# A minibinder on the strands and loops of a CHRD domain

The surface that the binder covered on its target, a CHRD domain-containing protein from a Gammaproteobacteria bacterium, combined strands, proline-containing loops and a short acidic helical stretch. The binder was a helical minibinder of 71 residues. All structures and binding effects here were computed rather than measured, and they may be mistaken.

Target sequence: MEINMTKTSFIAGLLFMATAWTGSVVAGDASNHFSAKMSGADNIPTIYTPAYGTLETEVDPYGEYIYFRLYYQNFATKVRQANIHFSQKFANGGANLFLCGGPKPACPEYSGYVEGKLYAEDIIGPAAQGIEPGDIKSVIKAMKKGLTYGNVHTEQYKAGEIRGQIMPVEKQGRGM

Starting binder sequence: SDDDYNFDNPEDIKAWQRRILAENKTKKARVKFIKYMVKNGTPEFIEAFKEVLKDDPALYNELMRRLAAAQ

Predicted complex (target, then binder):
Amino acid sequence: MEINMTKTSFIAGLLFMATAWTGSVVAGDASNHFSAKMSGADNIPTIYTPAYGTLETEVDPYGEYIYFRLYYQNFATKVRQANIHFSQKFANGGANLFLCGGPKPACPEYSGYVEGKLYAEDIIGPAAQGIEPGDIKSVIKAMKKGLTYGNVHTEQYKAGEIRGQIMPVEKQGRGM
Amino acid sequence: SDDDYNFDNPEDIKAWQRRILAENKTKKARVKFIKYMVKNGTPEFIEAFKEVLKDDPALYNELMRRLAAAQ
């Protein structure tokens, strides 16, 4: 007696939860996680190099910080800095921020891993492209639109050696 | 185009700092860059920035006030 009434209540609850689950899974999770595969092939100008890397970012839902994980390997000369830049694919843009090097702690020299959180005070620009110092919300908007790229600069290639556009990551791990 | 600075060279640090100031026309934007340097600048970057701001007493004093408050 009691089991049948309990099962009826669970069946109704399950139908409601299944409907809600289907809607929520599709909509939300991919928009805050981004990645770039960086290579010399994507640099402008193109650099023939065995060096490669990945840059992953995760945007705080309230737009207060960007979490990043930077990995690279196989550089022949020392890494001087790594940046996120503001431009569409196939064009060069100014730096939004430093990930390492410059005013930030030094980059691992030839290979390594760097992670951290970037806040409004870590944004430097580029003002020539309409993004002022401190404007993390515009950088986040640009990143969501695919208008940012990772770039690693070395002693030999001061203007950049490896590059990759930062693009949304889908839940199924697309684009690795 | 992209920044092509060698930050082991103090003259390149200063050139970069002057470029950022030139690209930020308002005092409000320049003060935000001062805040950037106070948070992020190594001693080499801070000393370079003092030289860059020597001829702008308002910004120089803003830098020095914020450095003192952070220490």

At the start, the binder's N-terminal loop lay near target R80 and F98, helices 1 and 2 met over target I124, and helix 3 reached target P103. Each trial mutated the running best, initially this starting design.

## The central patch and the N-terminal loop

In trial 1, the complex bearing Y36→R was predicted to be far looser than with the running best. The helix 2 tyrosine had rested against target P103, D122, I123 and I124, whereas the variant could not be placed reliably. A long, charged arginine may have suited the nonpolar part of this patch poorly, despite the acid nearby.

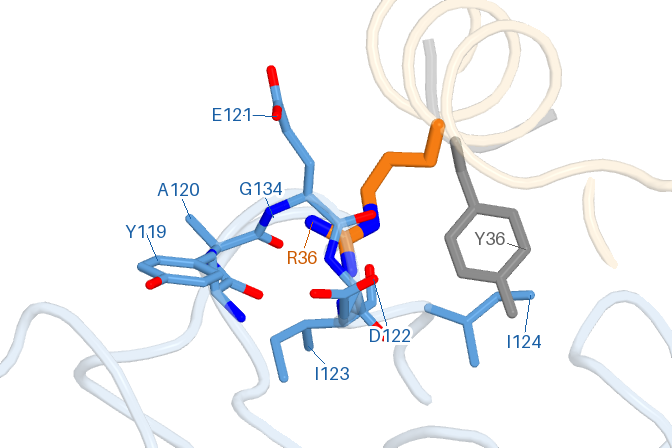
Y36→R laid onto the earlier pose near target D122, I123 and I124, with the old side chain gray, the new one orange and target residues blue. The close-ups each come from a single predicted structure, whose polar contacts are dashed; the text goes by what most predictions agree on, which may be fewer bonds.

In trial 2, the predicted effect of E23→W + F45→H on binding was strongly negative. Binder E23, in helix 1, had only grazed target A127 and A128, while F45, in helix 3, had covered target G102 and P103. No dependable binding mode emerged, so a bulky indole at the rim and a polar ring beside the proline both remained possible causes.

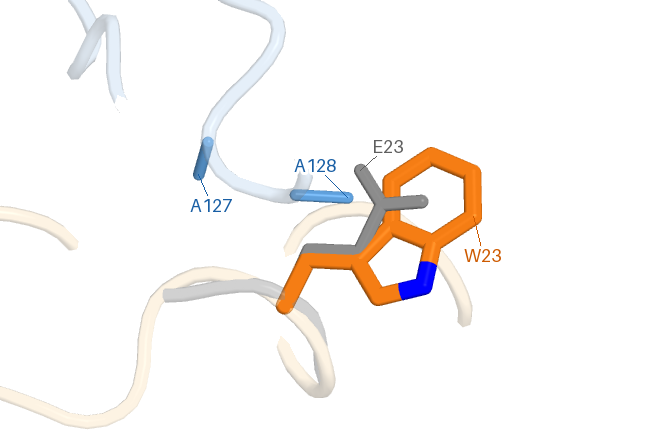
E23→W laid onto the earlier pose beside target A127 and A128.

After D8→W in trial 3, the binder was expected to bind much more loosely. The aspartate, in the N-terminal loop, had formed a salt bridge with target R80, and the variant's position on the target was uncertain. Either losing that charge pair or forcing a large ring into the loop could have been responsible.

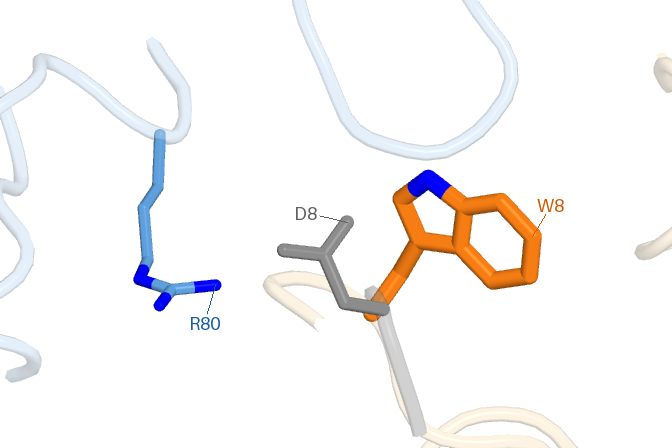
D8→W laid onto the earlier pose beside target R80.

With F45→T installed in trial 4, the design was predicted to be an equivalent binder and was not kept. The small threonine gave up the ring's contacts with target G102 and P103, but binder F7 reached that proline, and binder D3 met target K158 and A159. The ring at position 45 thus seemed dispensable.

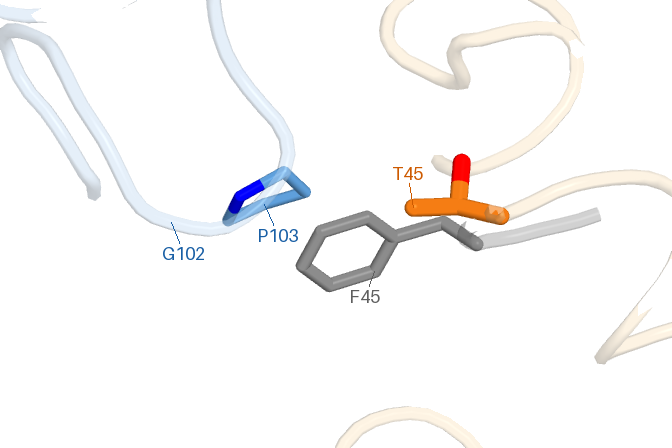
F45→T beside target G102 and P103.

With F7→W + E23→K in place in trial 5, predicted binding was far weaker than for the running best. In the N-terminal loop, tryptophan kept phenylalanine's contacts with target F98 and G102 and added a hydrogen bond to target Q81. The lysine, like the glutamate before it, merely brushed target A127 and A128. These contacts did not explain the loss, and neither mutation could be singled out.

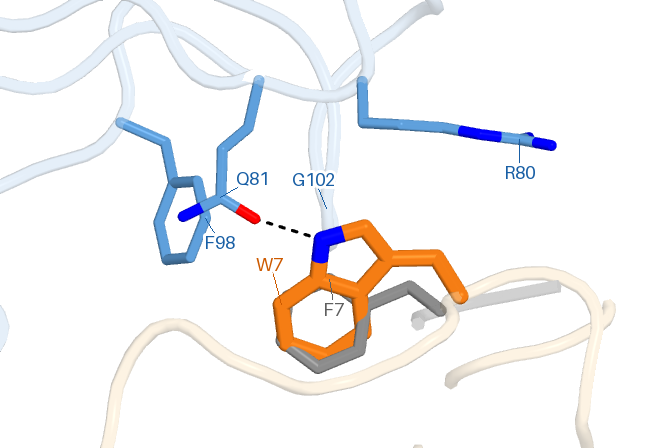
F7→W among target R80, Q81, F98 and G102.

## Helices 1 and 2 across the target's loops

In trial 6, the complex bearing D2→A + I20→Y was modelled as much looser than with the running best. Binder position 2, near the N-terminus, made no lasting contact in either form. In helix 1, tyrosine retained isoleucine's contact with target I124 and hydrogen-bonded to its backbone. New backbone bonds appeared elsewhere, but binder N24 left target P133 and binder N40 lost its bond to target K104. The larger ring may have disturbed the fit, though it was not tested alone.

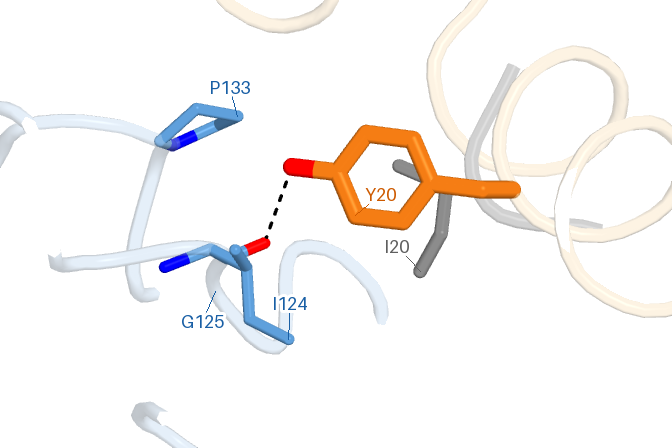
I20→Y near target I124, G125 and P133.

In trial 7, the modelled effect of K39→D on binding was sharply negative. The helix 2 lysine had lain along target E121 and formed a salt bridge with target D122, while aspartate hardly reached E121. Reversing the charge probably replaced attraction with repulsion. Binder D8 also ended up near another acid, target E155.

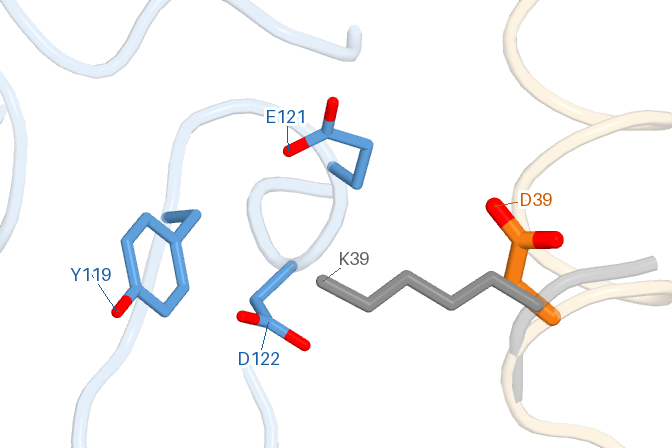
K39→D facing target Y119, E121 and D122.

After K32→A in trial 8, the binder was predicted to bind more tightly, and this variant became the running best. Alanine preserved the helix 2 contact with target P133. Binder F33 now touched that proline too, binder A29 met target E132, and binder D3 met target A159. Removing a long, flexible side chain with no salt bridge to the target plausibly let the helix settle closer.

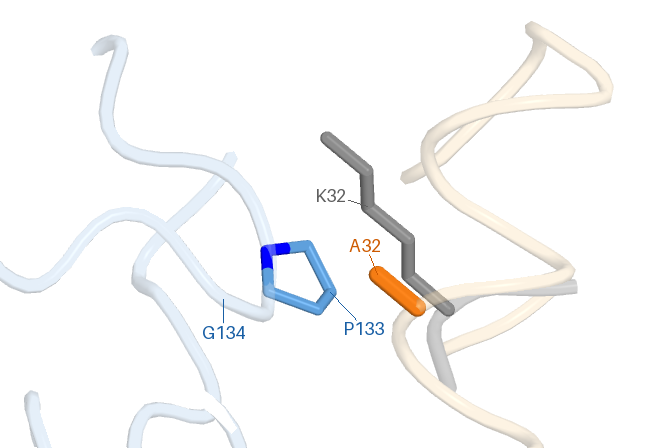
K32→A beside target P133 and G134.

With Y36→H + N40→K installed in trial 9, the design was expected to be a far inferior binder. Histidine kept tyrosine's contacts with target D122 and I124 and bonded to the E121 backbone, but lost P103 and I123. Binder N40, also in helix 2, had hydrogen-bonded to target K104, D122 and the E121 backbone. Its replacement formed a salt bridge with target D122 while binder K39 lost its own, suggesting that the lysines competed for one acid.

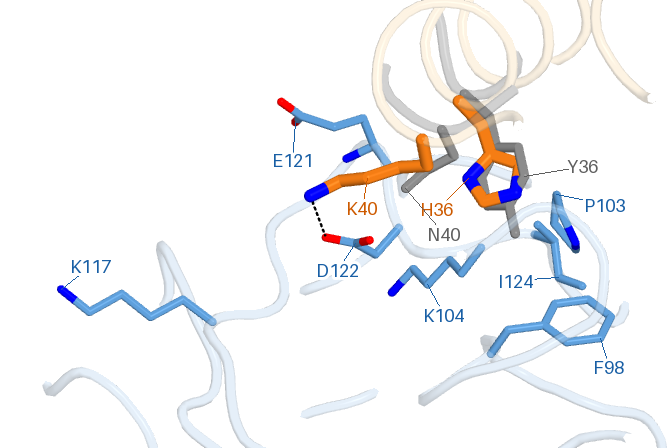
Y36→H and N40→K near target P103, K104, E121, D122 and I124.

With A32→H + Y36→N in place in trial 10, computed binding was weaker than for the running best. Histidine extended the contact at target P133 to G134, but binder F33 lost touch with that proline. Asparagine exchanged tyrosine's broad packing for a hydrogen bond to the target E121 backbone. Renewed bulk at position 32 may have mattered, although the two mutations were not separated.

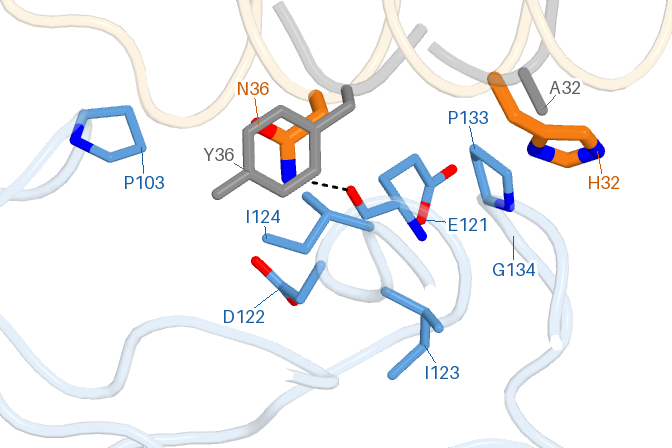
A32→H and Y36→N near target P103, E121, I124, P133 and G134.

## The flanks of the interface

In trial 11, the complex bearing D3→S + F45→I was predicted to be tighter than with the running best, and the pair was carried forward. In the N-terminal loop, serine lay against target H153, whereas aspartate had touched target K158 and A159. Isoleucine kept the helix 3 contact with target P103 but not G102, and binder F7 also reached P103. A smaller nonpolar side chain may have made room for that ring, but the gain could not be assigned to either mutation.

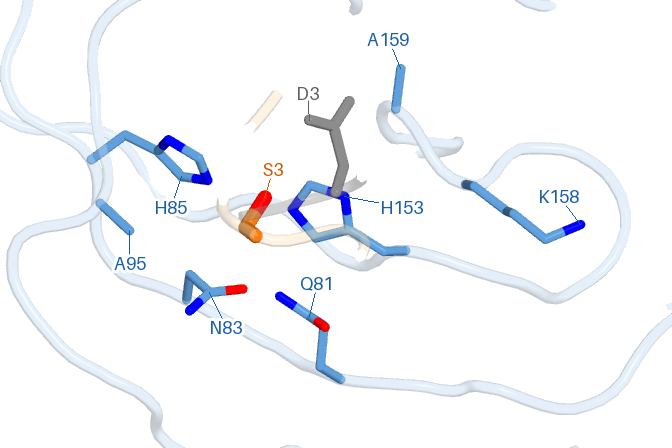
D3→S near target H153, K158 and A159.

In trial 12, the predicted effect of Y36→H + N40→F on binding was neutral, and the running best stood. Histidine again traded part of tyrosine's packing for a bond to the target E121 backbone. Phenylalanine replaced asparagine's hydrogen bonds with packing against target P103, K104 and D122. That added coverage may have offset the departure of binder I20 and F33 from target I124.

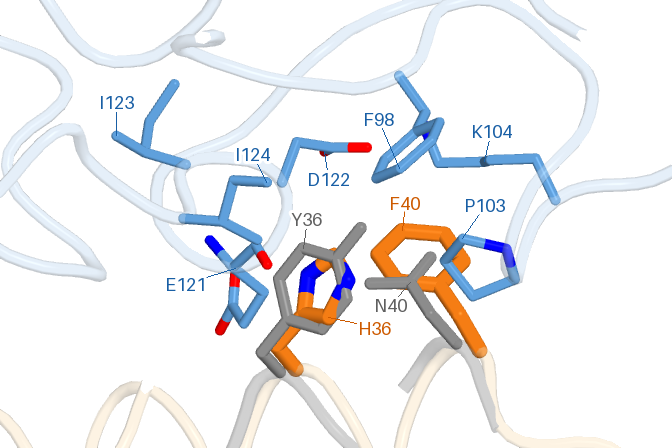
Y36→H and N40→F near target P103, K104, E121, D122 and I124.

After N24→G in trial 13, the binder was expected to bind as before, and the mutation was not kept. The asparagine, in the loop after helix 1, had touched target P133, while glycine only skimmed target A127. Binder I20 and F33 left target I124, but binder W16 gained target F98 and binder E23 gained target A128. The interface seemed able to rearrange without this side chain.

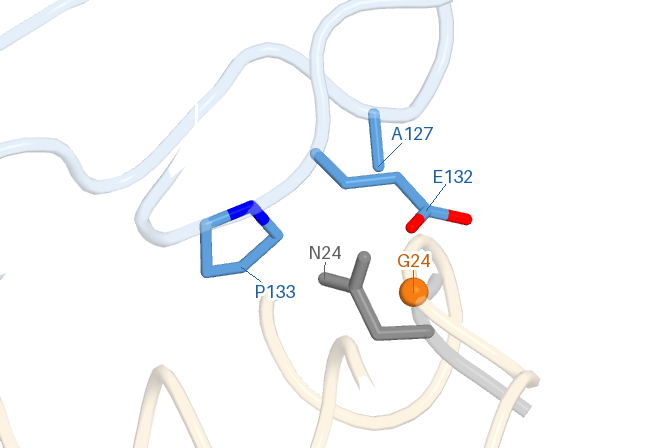
N24→G near target A127, E132 and P133.

With N40→F installed alone in trial 14, the design was predicted to be an inferior binder. The ring touched target K104 and D122 but could not supply asparagine's hydrogen bonds, and binder W16, I20 and F33 all lost target I124. Comparison with trial 12 suggested that the smaller histidine at binder position 36 had helped accommodate this phenylalanine.

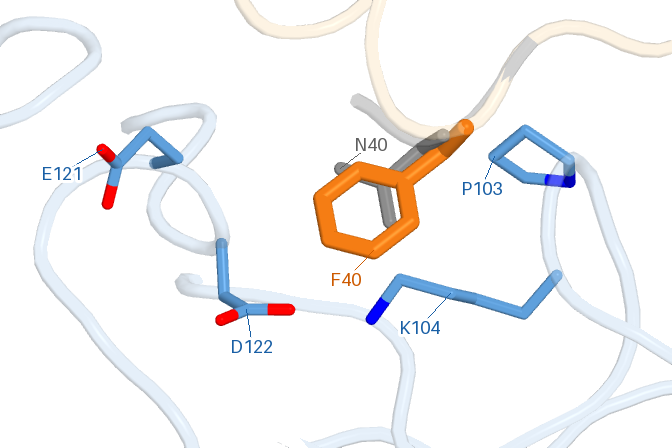
N40→F near target P103, K104, E121 and D122.

## Around the target's prolines

With F7→I + A32→L in place in trial 15, modelled binding was much weaker than for the running best. Binder F7 had spanned target F98, G102 and P103, and binder A32 had sat against target P133. The variant had no trustworthy placement. Losing a flat ring at one site, adding bulk at the other, or both might have spoiled the fit.

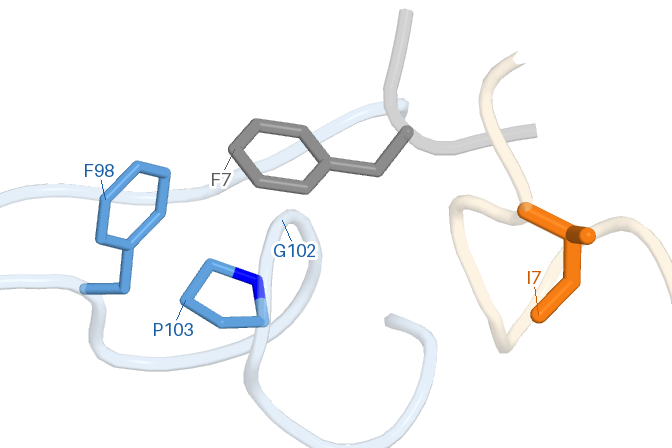
F7→I laid onto the earlier pose beside target F98, G102 and P103.

In trial 16, the complex bearing A29→G was expected to be looser than with the running best. The helix 2 alanine had rested on target E132, whereas glycine made only glancing contact with E132 and P133. Binder T26 gained a hydrogen bond to target E132, but binder N40 lost its bond to target D122. Glycine removed a packing methyl group and may also have made the helix less stable.

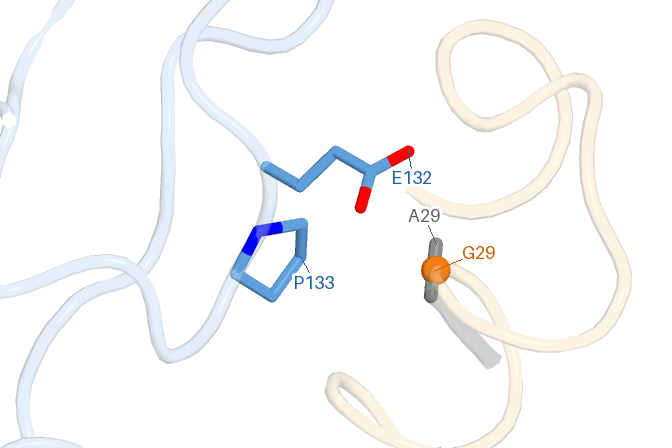
A29→G beside target E132 and P133.

In trial 17, the computed effect of N6→E + F7→I on binding was strongly negative. Glutamate in the N-terminal loop stayed as marginal to target R80 as asparagine had been, forming no salt bridge. Isoleucine lost the ring's packing with target F98, G102 and P103. The binder shifted, with its W16 moving from target I124 to F98 and G102. Together with trial 15, this pointed to F7 as a likely anchor, though it was never mutated alone.

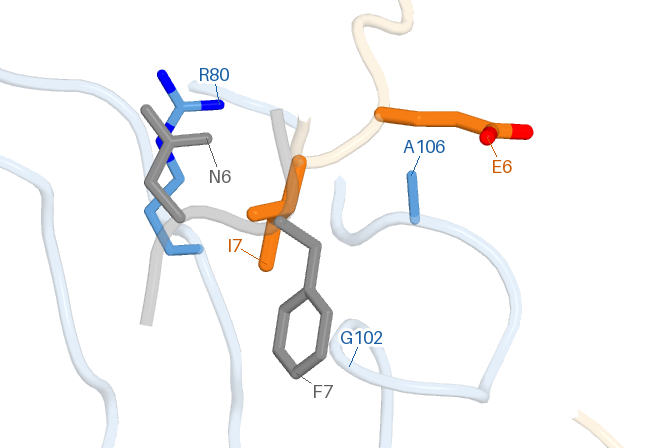
N6→E and F7→I near target R80, G102 and A106, with the old binder laid onto the new pose.

After N24→A + Y36→N in trial 18, the binder was predicted to bind about as before, leaving the running best unchanged. Alanine preserved the loop's contact with target P133. Asparagine gave up tyrosine's packing but touched target E121 and bonded to its backbone, while binder K25 gained hydrogen bonds with target A127 and E132. These polar contacts may have compensated for the ring. The result also cast more suspicion on A32→H in trial 10, although the backgrounds differed.

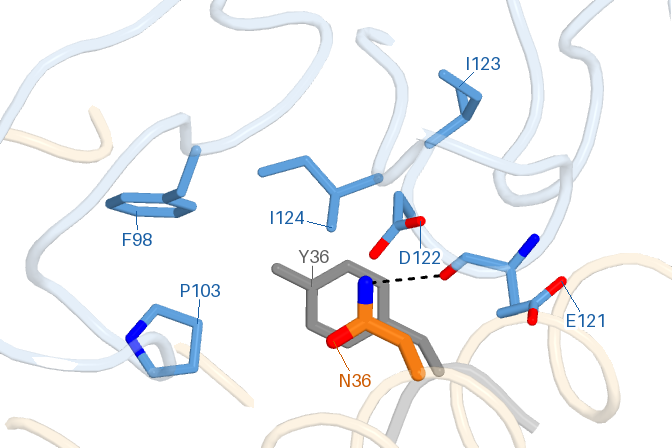
Y36→N near target P103, E121, D122, I123 and I124.

## What this target wants from a binder

The best design overall came from trial 11 and carried D3→S + K32→A + F45→I. It was predicted to bind far better than the starting design, with a confidently modelled interface.

Final binder sequence: SDSDYNFDNPEDIKAWQRRILAENKTKKARVAFIKYMVKNGTPEIIEAFKEVLKDDPALYNELMRRLAAAQ

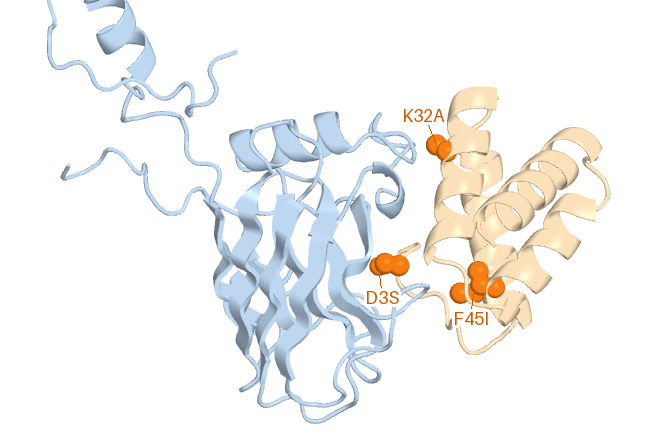
The whole final complex, with the target pale blue, the binder pale orange and the side chains that differ from the start shown as orange spheres.

The predictions favored nonpolar coverage of target F98, P103, I124 and P133, supplied by binder F7, W16, I20, F33 and I45. They favored alanine at binder positions 29 and 32, close against target E132 and P133, and supported serine at 3 and isoleucine at 45 as a pair. Facing target E121, D122 and K104, they favored a positive charge at binder position 39 and a hydrogen-bonding asparagine at 40. Binder Y36 covered the middle of the site, although histidine or asparagine was tolerated there with certain partner mutations. Binder position 24 needed no particular side chain among those tried.

The single mutations to avoid, by these predictions, were arginine at binder position 36, tryptophan at 8, aspartate at 39, glycine at 29 and phenylalanine at 40 while Y36 remained. Replacing binder F7, or enlarging I20 or A32, was also disfavored, but only on the evidence of paired mutations. New hydrogen bonds and salt bridges were not enough in themselves, since several variants that gained them were still predicted to bind much more weakly.